User: The target is an Smr/MutS family protein from Eubacteriales, possibly a single domain of it, and the binder is an antibody Fv. What is the site like?

Target: MTVDIHGMTAEQAKKTLIQKIERLPKDYGQITVIHGYHAGNRLQTMVRKELKHSRLKRRILTMNAGETILIIE

Starting design: VH: QVQLQQSGPRLVRPSQTLSLTCAISGDSITNSNRAWSWIRQSPSRGLEWLGRTLVGSNPINDYAVSVKSRITVNPDTSRNQFTLQLNSVTPEDTALYYCARLTGPGLELYFDYWGQGTLVTVSS VL: QSALTQPASVSGSPGQSITISCTGTSSDVDLIRAVTWYQQHPDKAPKVLLYYLNKRPSGVSSRFSGSKSGNTASLTISGLQAEDQADYHCSSPGDFEPQVFGGGTKLTVL

The predicted pose of the binder on its target:
């Protein structure tokens, strides 16, 4: 599952991601978040450092600095 | 053929800065499909990723939490090389240091080319 | 702070098959698929054998194969040869780290 949060506020993006996390099947899942890393980097910071949920286990860095892979259990 | 050639001092005194250089041939440091990384190896901790630089069009650096306050990885695009600087070293930083190229899409990540290694001793 | 657990050592005789395990925590089931294996001879840099569990880079012998069961990945070496005597490291993506390494396994060929 890929979620593009460009153009959202950090609060809108956070709510959207929490809803997606909660709707995933119980056993596992991953969400690829497309957030960018433009000047300000507010969305990247929210996804990588501020987003919290009991099902969110890991935040994986790839070769693309504008994305983060969330590992959901 | 891609080659990573390391250089730098092998003995560093406590509290000083450890500095190593990795020169790249057969590839460009600005290749957006690669991350240029530092990894160290010690008997007590095994292999340990330290940090990387992604130079591309918008350079970004990521660092391991364990060294984040002391580490800098600097690309030098004009010389096609990158450096490790680790500040305020202690004997616990004694290790065999490698540079390595990270490749692969998504979760298919691996280090395909490694430097020859530099054993750095931190001692009075 | 997940750790990958490997046996400290394994041994085998030439011609045999041996298996080296790499076990994550129960929360690592999805990440076991992303396990990478490295071979390291004495005084040499590690060399990738397999990535993403069982994908083989060009030039790596088909005697090396990867599999998984639950939260355990396995490296199997068939037709064991003297030059297979080395250290073997598994790794997987970690939290904010592209690779987290297991403690390593020393393979002795008797």
């Amino acid at each position: 599952m890929t979620v593009d949060i460009h153009g959202m506020t950090a609060e809108q993006a956070k709510k959207t991601l929490i809803q997606k996390i909660e709707r995933l099947p119980k056993d596992y899942g991953q969400i690829t978040v497309i957030h960018g890393y433009h000047a300000g980097n507010r969305l990247q910071t929210m996804v990588r450092k501020e987003l919290k949920h009991s099902r969110l286990k890991r935040r994986i860095l790839t070769m693309n600095a504008g994305e983060t892979i969330l590992i959901i259990e | 053929q891609v080659q990573l050639q390391q250089s730098g001092p092998r003995l560093v005194r406590p509290s000083q800065t450890l500095s190593l250089t990795c020169a790249i041939s057969g590839d460009s440091i600005t290749n957006s499909n690669r991350a240029w990384s530092w990894i160290r190896q010690s008997p007590s901790r095994g292999l340990e990723w330290l940090g990387r630089t992604l130079v591309g069009s918008n350079p970004i650096n990521d660092y391991a939490v364990s060294v984040k306050s002391r580490i800098t990885v600097n690309p030098d695009t004009s010389r096609n090389q990158f450096t490790l600087q680790l500040n305020s070293v202690t004997p616990e930083d004694t290790a065999l240091y490698y540079c390595a190229r990270l490749t692969g899409p998504g979760l298919e990540l691996y280090f395909d080319y490694w430097g020859q290694g530099t054993l750095v001793t931190v001692s009075s | 702070q997940s750790a990958l657990t490997q046996p400290a050592s394994v041994s085998g005789s030439p011609g045999q098959s041996i298996t080296i395990s790499c076990t994550g925590t129960s929360s690592d089931v999805d990440l076991i698929r992303a396990v990478t294996w490295y071979q390291q001879h004495p005084d040499k840099a590690p060399k990738v054998l397999l990535y993403y569990l069982n994908k083989r880079p060009s030039g790596v012998s088909s005697r090396f194969s990867g599999s998984k069961s639950g939260n355990t990945a396995s490296l199997t070496i068939s037709g064991l040869q003297a030059e297979d005597q080395a250290d073997y490291h598994c790794s997987s993506p970690g939290d904010f780290e592209p690779q987290v390494f297991g403690g390593g396994t020393k393979l002795t060929v008797l």

Reply: The site is mostly strand and loop, with a helix alongside. It combines the hydrophobic I60, L61, M63, I69 and I71 with the basic R48, R58 and R59. Target residues carry no prefix, while H: and L: mark the binder's heavy and light chains, each numbered sequentially. All structures and binding outcomes here come from computation, not measurement. Each mutant is built from and compared with the incumbent, the best design so far.

User: What does H:R52->E do in CDR-H2?

Reply: Predicted affinity decreases sharply. The arginine hydrogen-bonds to the backbone of T62, and glutamate cannot act as the same kind of donor. That may explain the drop, though the mutant cannot be placed reliably on the target.

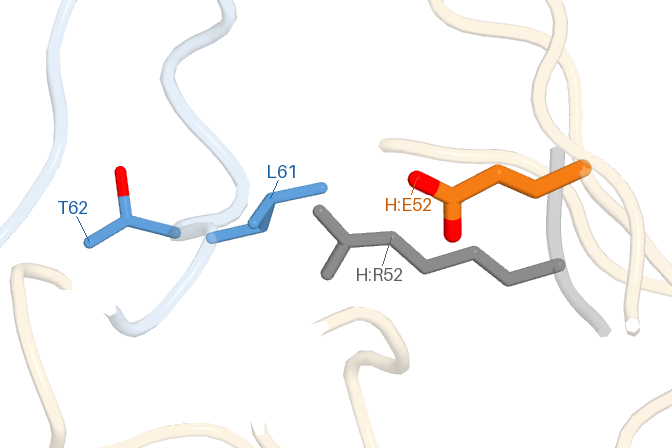
H:R52->E is shown near L61 and T62, with the old side chain gray, the new one orange and target residues blue. The close-ups each come from a single predicted structure, whose polar contacts are dashed; the text follows the consensus of the predictions, so the two can differ.

User: How about H:A35->L in CDR-H1 with H:T103->M in CDR-H3?

Reply: Predicted affinity is much lower. In the incumbent, H:A35 rests against M63 and H:T103 grazes it. The mutant's binding geometry is uncertain. Larger side chains may crowd the methionine, but neither mutation can be blamed alone.

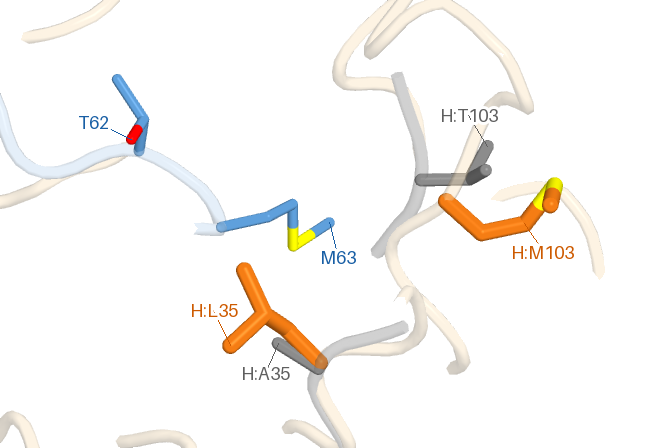
H:A35->L and H:T103->M are overlaid on the incumbent's pose beside T62 and M63.

User: And H:R52->F?

Reply: Predicted affinity decreases, and no dependable pose emerges. Phenylalanine offers bulk, but its ring cannot replace the hydrogen bond to the T62 backbone. Together with the glutamate result, this suggests that arginine's long reach and donor groups matter here.

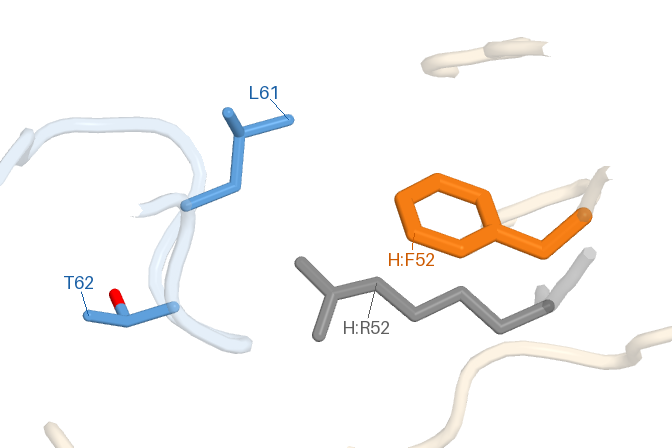
H:R52->F appears with target residues L61 and T62.

User: What happens with H:L107->I in CDR-H3 and L:P93->S in CDR-L3?

Reply: The pair has lower predicted affinity. H:L107 lies against the target's I60 and I69, and L:P93 also meets I60. The new contacts are unclear, but moving a side-chain branch or replacing a ring with a polar serine could each loosen this hydrophobic fit.

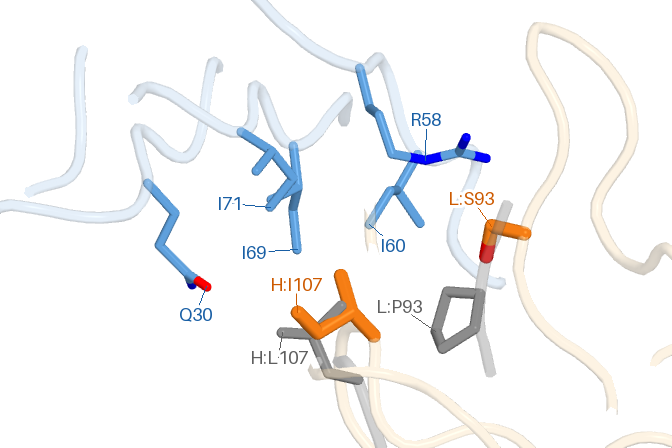
H:L107->I and L:P93->S are shown with Q30, R58, I60, I69 and I71 of the target.

User: What about H:G104->D in CDR-H3?

Reply: There is a large decrease in predicted affinity. The glycine only brushes M63, and the mutant has no trustworthy placement. Aspartate may put a charge too near that nonpolar side chain, or the loop may need glycine's flexibility.

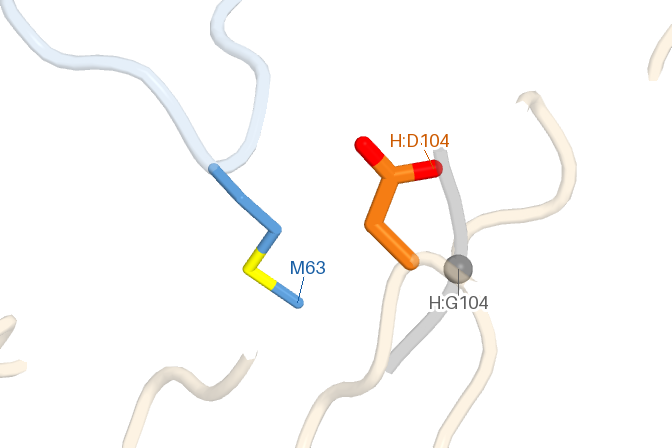
H:G104->D is laid onto the incumbent's pose near M63.

User: How does H:L109->P in CDR-H3 fare with L:R33->Y in CDR-L1?

Reply: Predicted affinity is far lower. H:L109 presses against M63, whereas L:R33 has no consistent partner in the starting design. Proline could remove that packing and distort the loop, but the mutant's pose is unresolved and the tyrosine may also contribute.

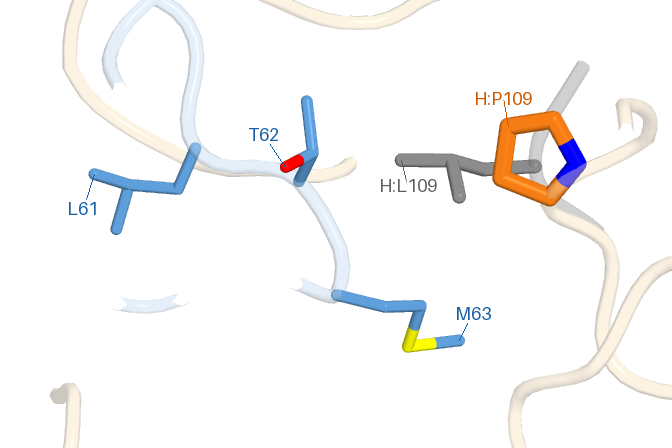
H:L109->P is superimposed on the incumbent's pose beside L61, T62 and M63.

User: What does H:G106->F give in CDR-H3?

Reply: It gives much lower predicted affinity. The glycine skims T62 and I69. A ring might seem suited to a neighboring isoleucine, yet no reliable complex is predicted. Perhaps there is no room, or the backbone adopts a shape that favors glycine.

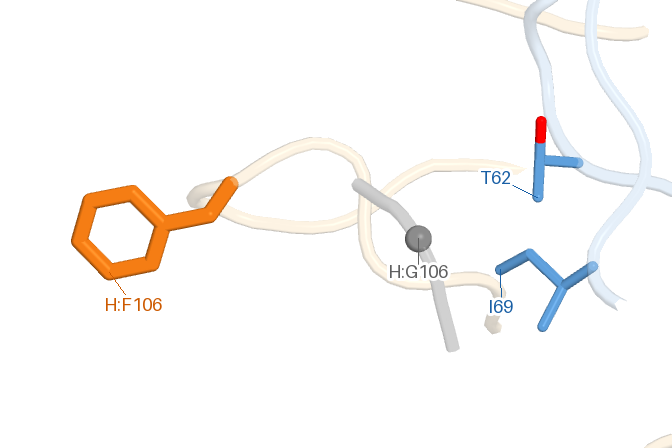
H:G106->F is overlaid on the incumbent's pose near T62 and I69.

User: And H:L102->W, in the same loop?

Reply: Predicted affinity decreases steeply, so the starting design remains the incumbent. H:L102 helps surround M63, along with H:A35, H:L54 and H:L109. Where the tryptophan would sit is uncertain, but although it is hydrophobic, it is probably too large for this pocket.

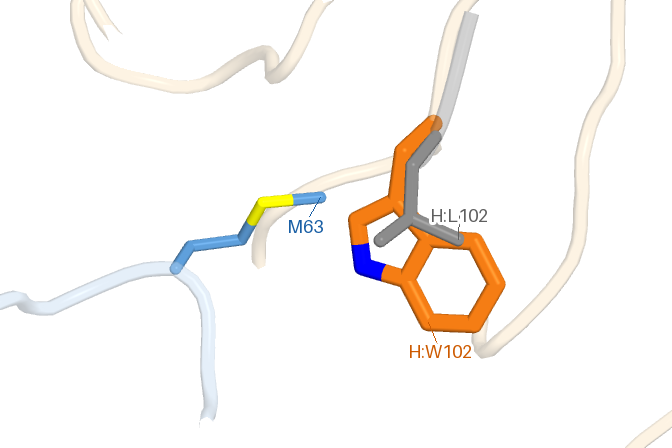
H:L102->W is placed on the incumbent's pose next to M63.

User: What comes of H:I60->E in CDR-H2 with L:P98->V in CDR-L3?

Reply: Predicted affinity increases, and both mutations carry forward in the new incumbent. The isoleucine lies against Y37 and A65. Glutamate keeps the A65 contact, hydrogen-bonds to Q44 and forms a salt bridge with R48. L:V98 lightly touches L61, where proline has no stable contact, while L:D30 loses its contact with Y28. Pairing an acid with the polar, basic helix is a plausible source of the gain, but neither mutation is tested alone.

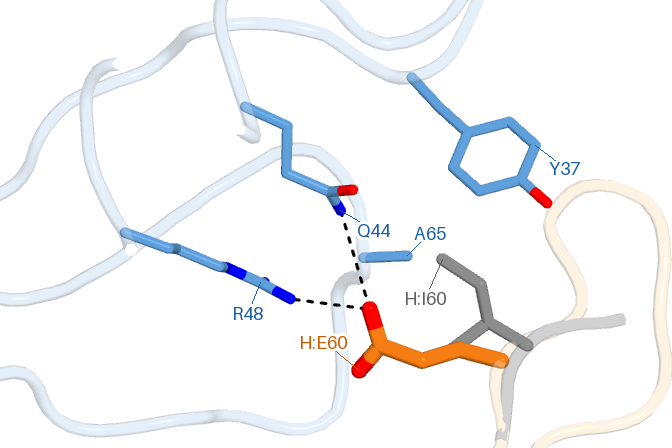
H:I60->E is shown among Y37, Q44, R48 and A65.

User: What is the effect of L:F96->L in CDR-L3?

Reply: Predicted affinity is much higher, making this mutant the incumbent. Both side chains nestle against R48, R59 and L61, and the backbone-to-backbone hydrogen bond with R59 persists. Elsewhere, L:D30 regains Y28. Such similar contacts do not explain so large a gain, though the smaller, more flexible leucine may fit with less strain.

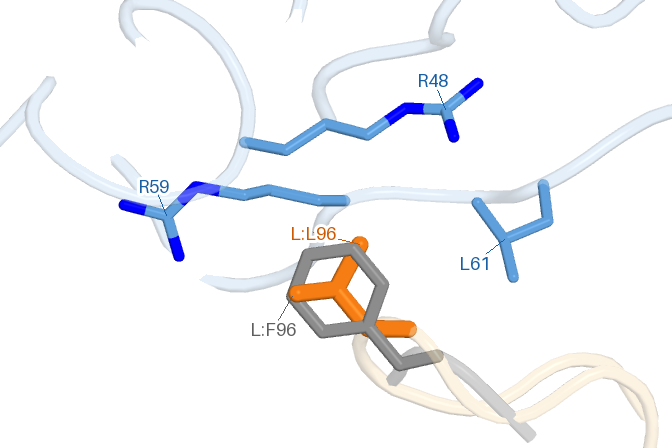
L:F96->L appears beside R48, R59 and L61.

User: How about H:N58->G in CDR-H2?

Reply: Predicted affinity is essentially unchanged, and the incumbent keeps its asparagine. That side chain leans on Y37, while glycine only grazes Y37 and A65. The neighboring H:S57 gains a hydrogen bond to the M63 backbone, which may offset the lost packing.

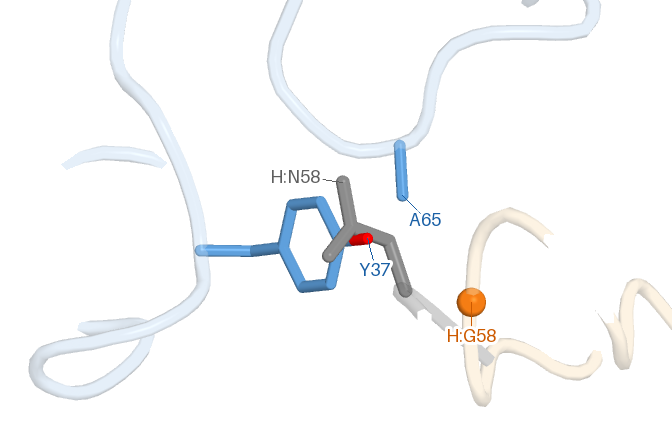
H:N58->G is shown with Y37 and A65.

User: What does L:D28->N do in CDR-L1?

Reply: Predicted affinity is higher, so the mutation joins the incumbent. Aspartate's salt bridge with R58 gives way to a hydrogen bond from asparagine to the I72 backbone. Nearby, L:S26 gains a hydrogen bond to E73 and L:V29 settles against K57 and R58, while L:D30 leaves Y28 and L:L31 leaves R58. A neutral amide can donate a hydrogen bond and may sit more comfortably near the acidic E73. The rearranged contacts apparently outweigh the lost bridge.

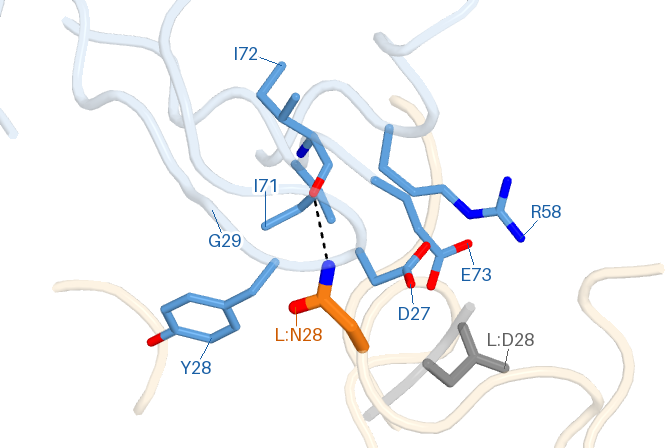
L:D28->N is drawn with target residues including R58, I71, I72 and E73.

User: And L:G94->T in CDR-L3?

Reply: Predicted affinity decreases greatly. Threonine, like glycine, makes only glancing contact with R58, R59 and I60, so the differences lie elsewhere. L:L31 regains R58, but the hydrogen bonds from L:S26 to E73 and L:N28 to I72 disappear, as does the incumbent's salt bridge between framework residue H:D62 and R48. A branched side chain here may shift how the Fv sits.

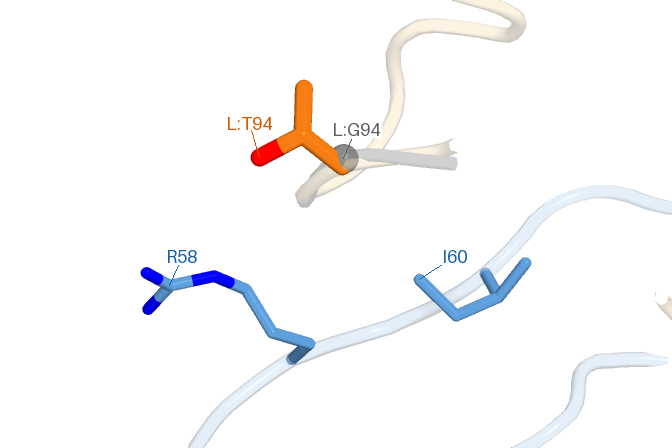
L:G94->T is shown near the target's R58 and I60.

User: What about L:G94->M?

Reply: Predicted affinity is lower than the incumbent's. Methionine makes fuller contact with R58 than glycine does, but the bridge from H:D62 to R48 is again lost. Both replacements suggest that a side chain here disturbs the wider fit, with the unbranched methionine perhaps easier to accommodate.

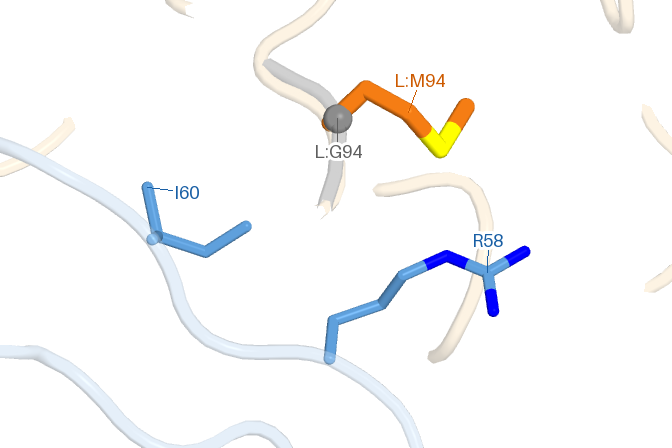
L:G94->M appears with the target's R58 and I60.

User: How do H:L109->W and L:N28->A fare together?

Reply: Predicted affinity decreases, and neither is kept. Tryptophan retains leucine's contact with M63 and adds T62. Alanine loses the hydrogen bond to I72 and merely brushes I71 and E73. L:V29 also parts from K57 and R58, and H:D62 loses its bridge to R48. The cost could come from the loosened CDR-L1, the added bulk in CDR-H3, or both.

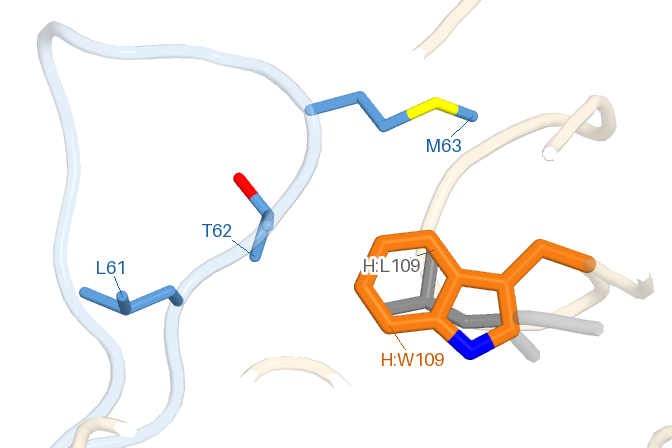
H:L109->W is shown beside L61, T62 and M63.

User: Which design is best overall?

Reply: It is the incumbent carrying H:I60->E, L:P98->V, L:F96->L and L:D28->N. Its predicted affinity is far higher than the starting design's, and its interface is modelled with confidence.

Final design: VH: QVQLQQSGPRLVRPSQTLSLTCAISGDSITNSNRAWSWIRQSPSRGLEWLGRTLVGSNPENDYAVSVKSRITVNPDTSRNQFTLQLNSVTPEDTALYYCARLTGPGLELYFDYWGQGTLVTVSS VL: QSALTQPASVSGSPGQSITISCTGTSSNVDLIRAVTWYQQHPDKAPKVLLYYLNKRPSGVSSRFSGSKSGNTASLTISGLQAEDQADYHCSSPGDLEVQVFGGGTKLTVL

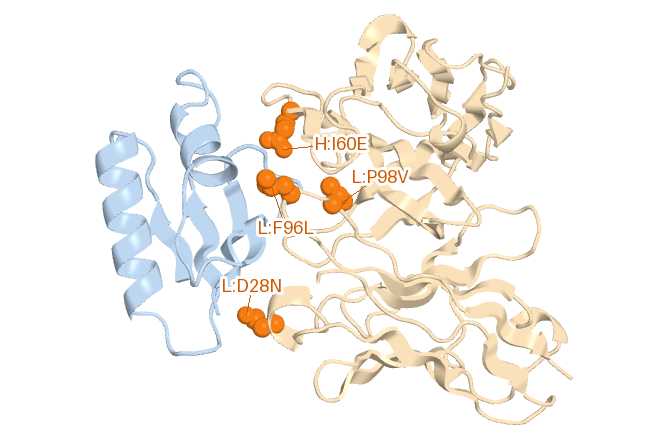
The whole final complex is shown with the target pale blue, the binder pale orange and side chains that differ from the start as orange spheres.

User: What does this target want from a binder?

Reply: The predictions favor modestly sized nonpolar side chains over its hydrophobic surface. H:A35, H:L54, H:L102 and H:L109 enclose M63, while H:L107, L:P93 and L:L31 cover the patch formed by I60, I69 and I71. Against R48, R59 and L61, L:L96 is strongly preferred to phenylalanine.

They also favor hydrogen bonds to the target's backbone: arginine at H:52 for T62, asparagine at L:28 for I72, and L:D95 and the L:L96 backbone for R59. In the best design, acids meet the arginines, with H:E60 and H:D62 at R48, L:D30 at R58 and L:D95 at R59, although the neutral amide does better than an acid at L:28.

They argue against extra bulk around M63, against losing H:R52, and against replacing H:G104, H:G106 or L:G94, however little those glycines touch the target. An added local contact can still come with lower predicted affinity when interactions elsewhere are lost.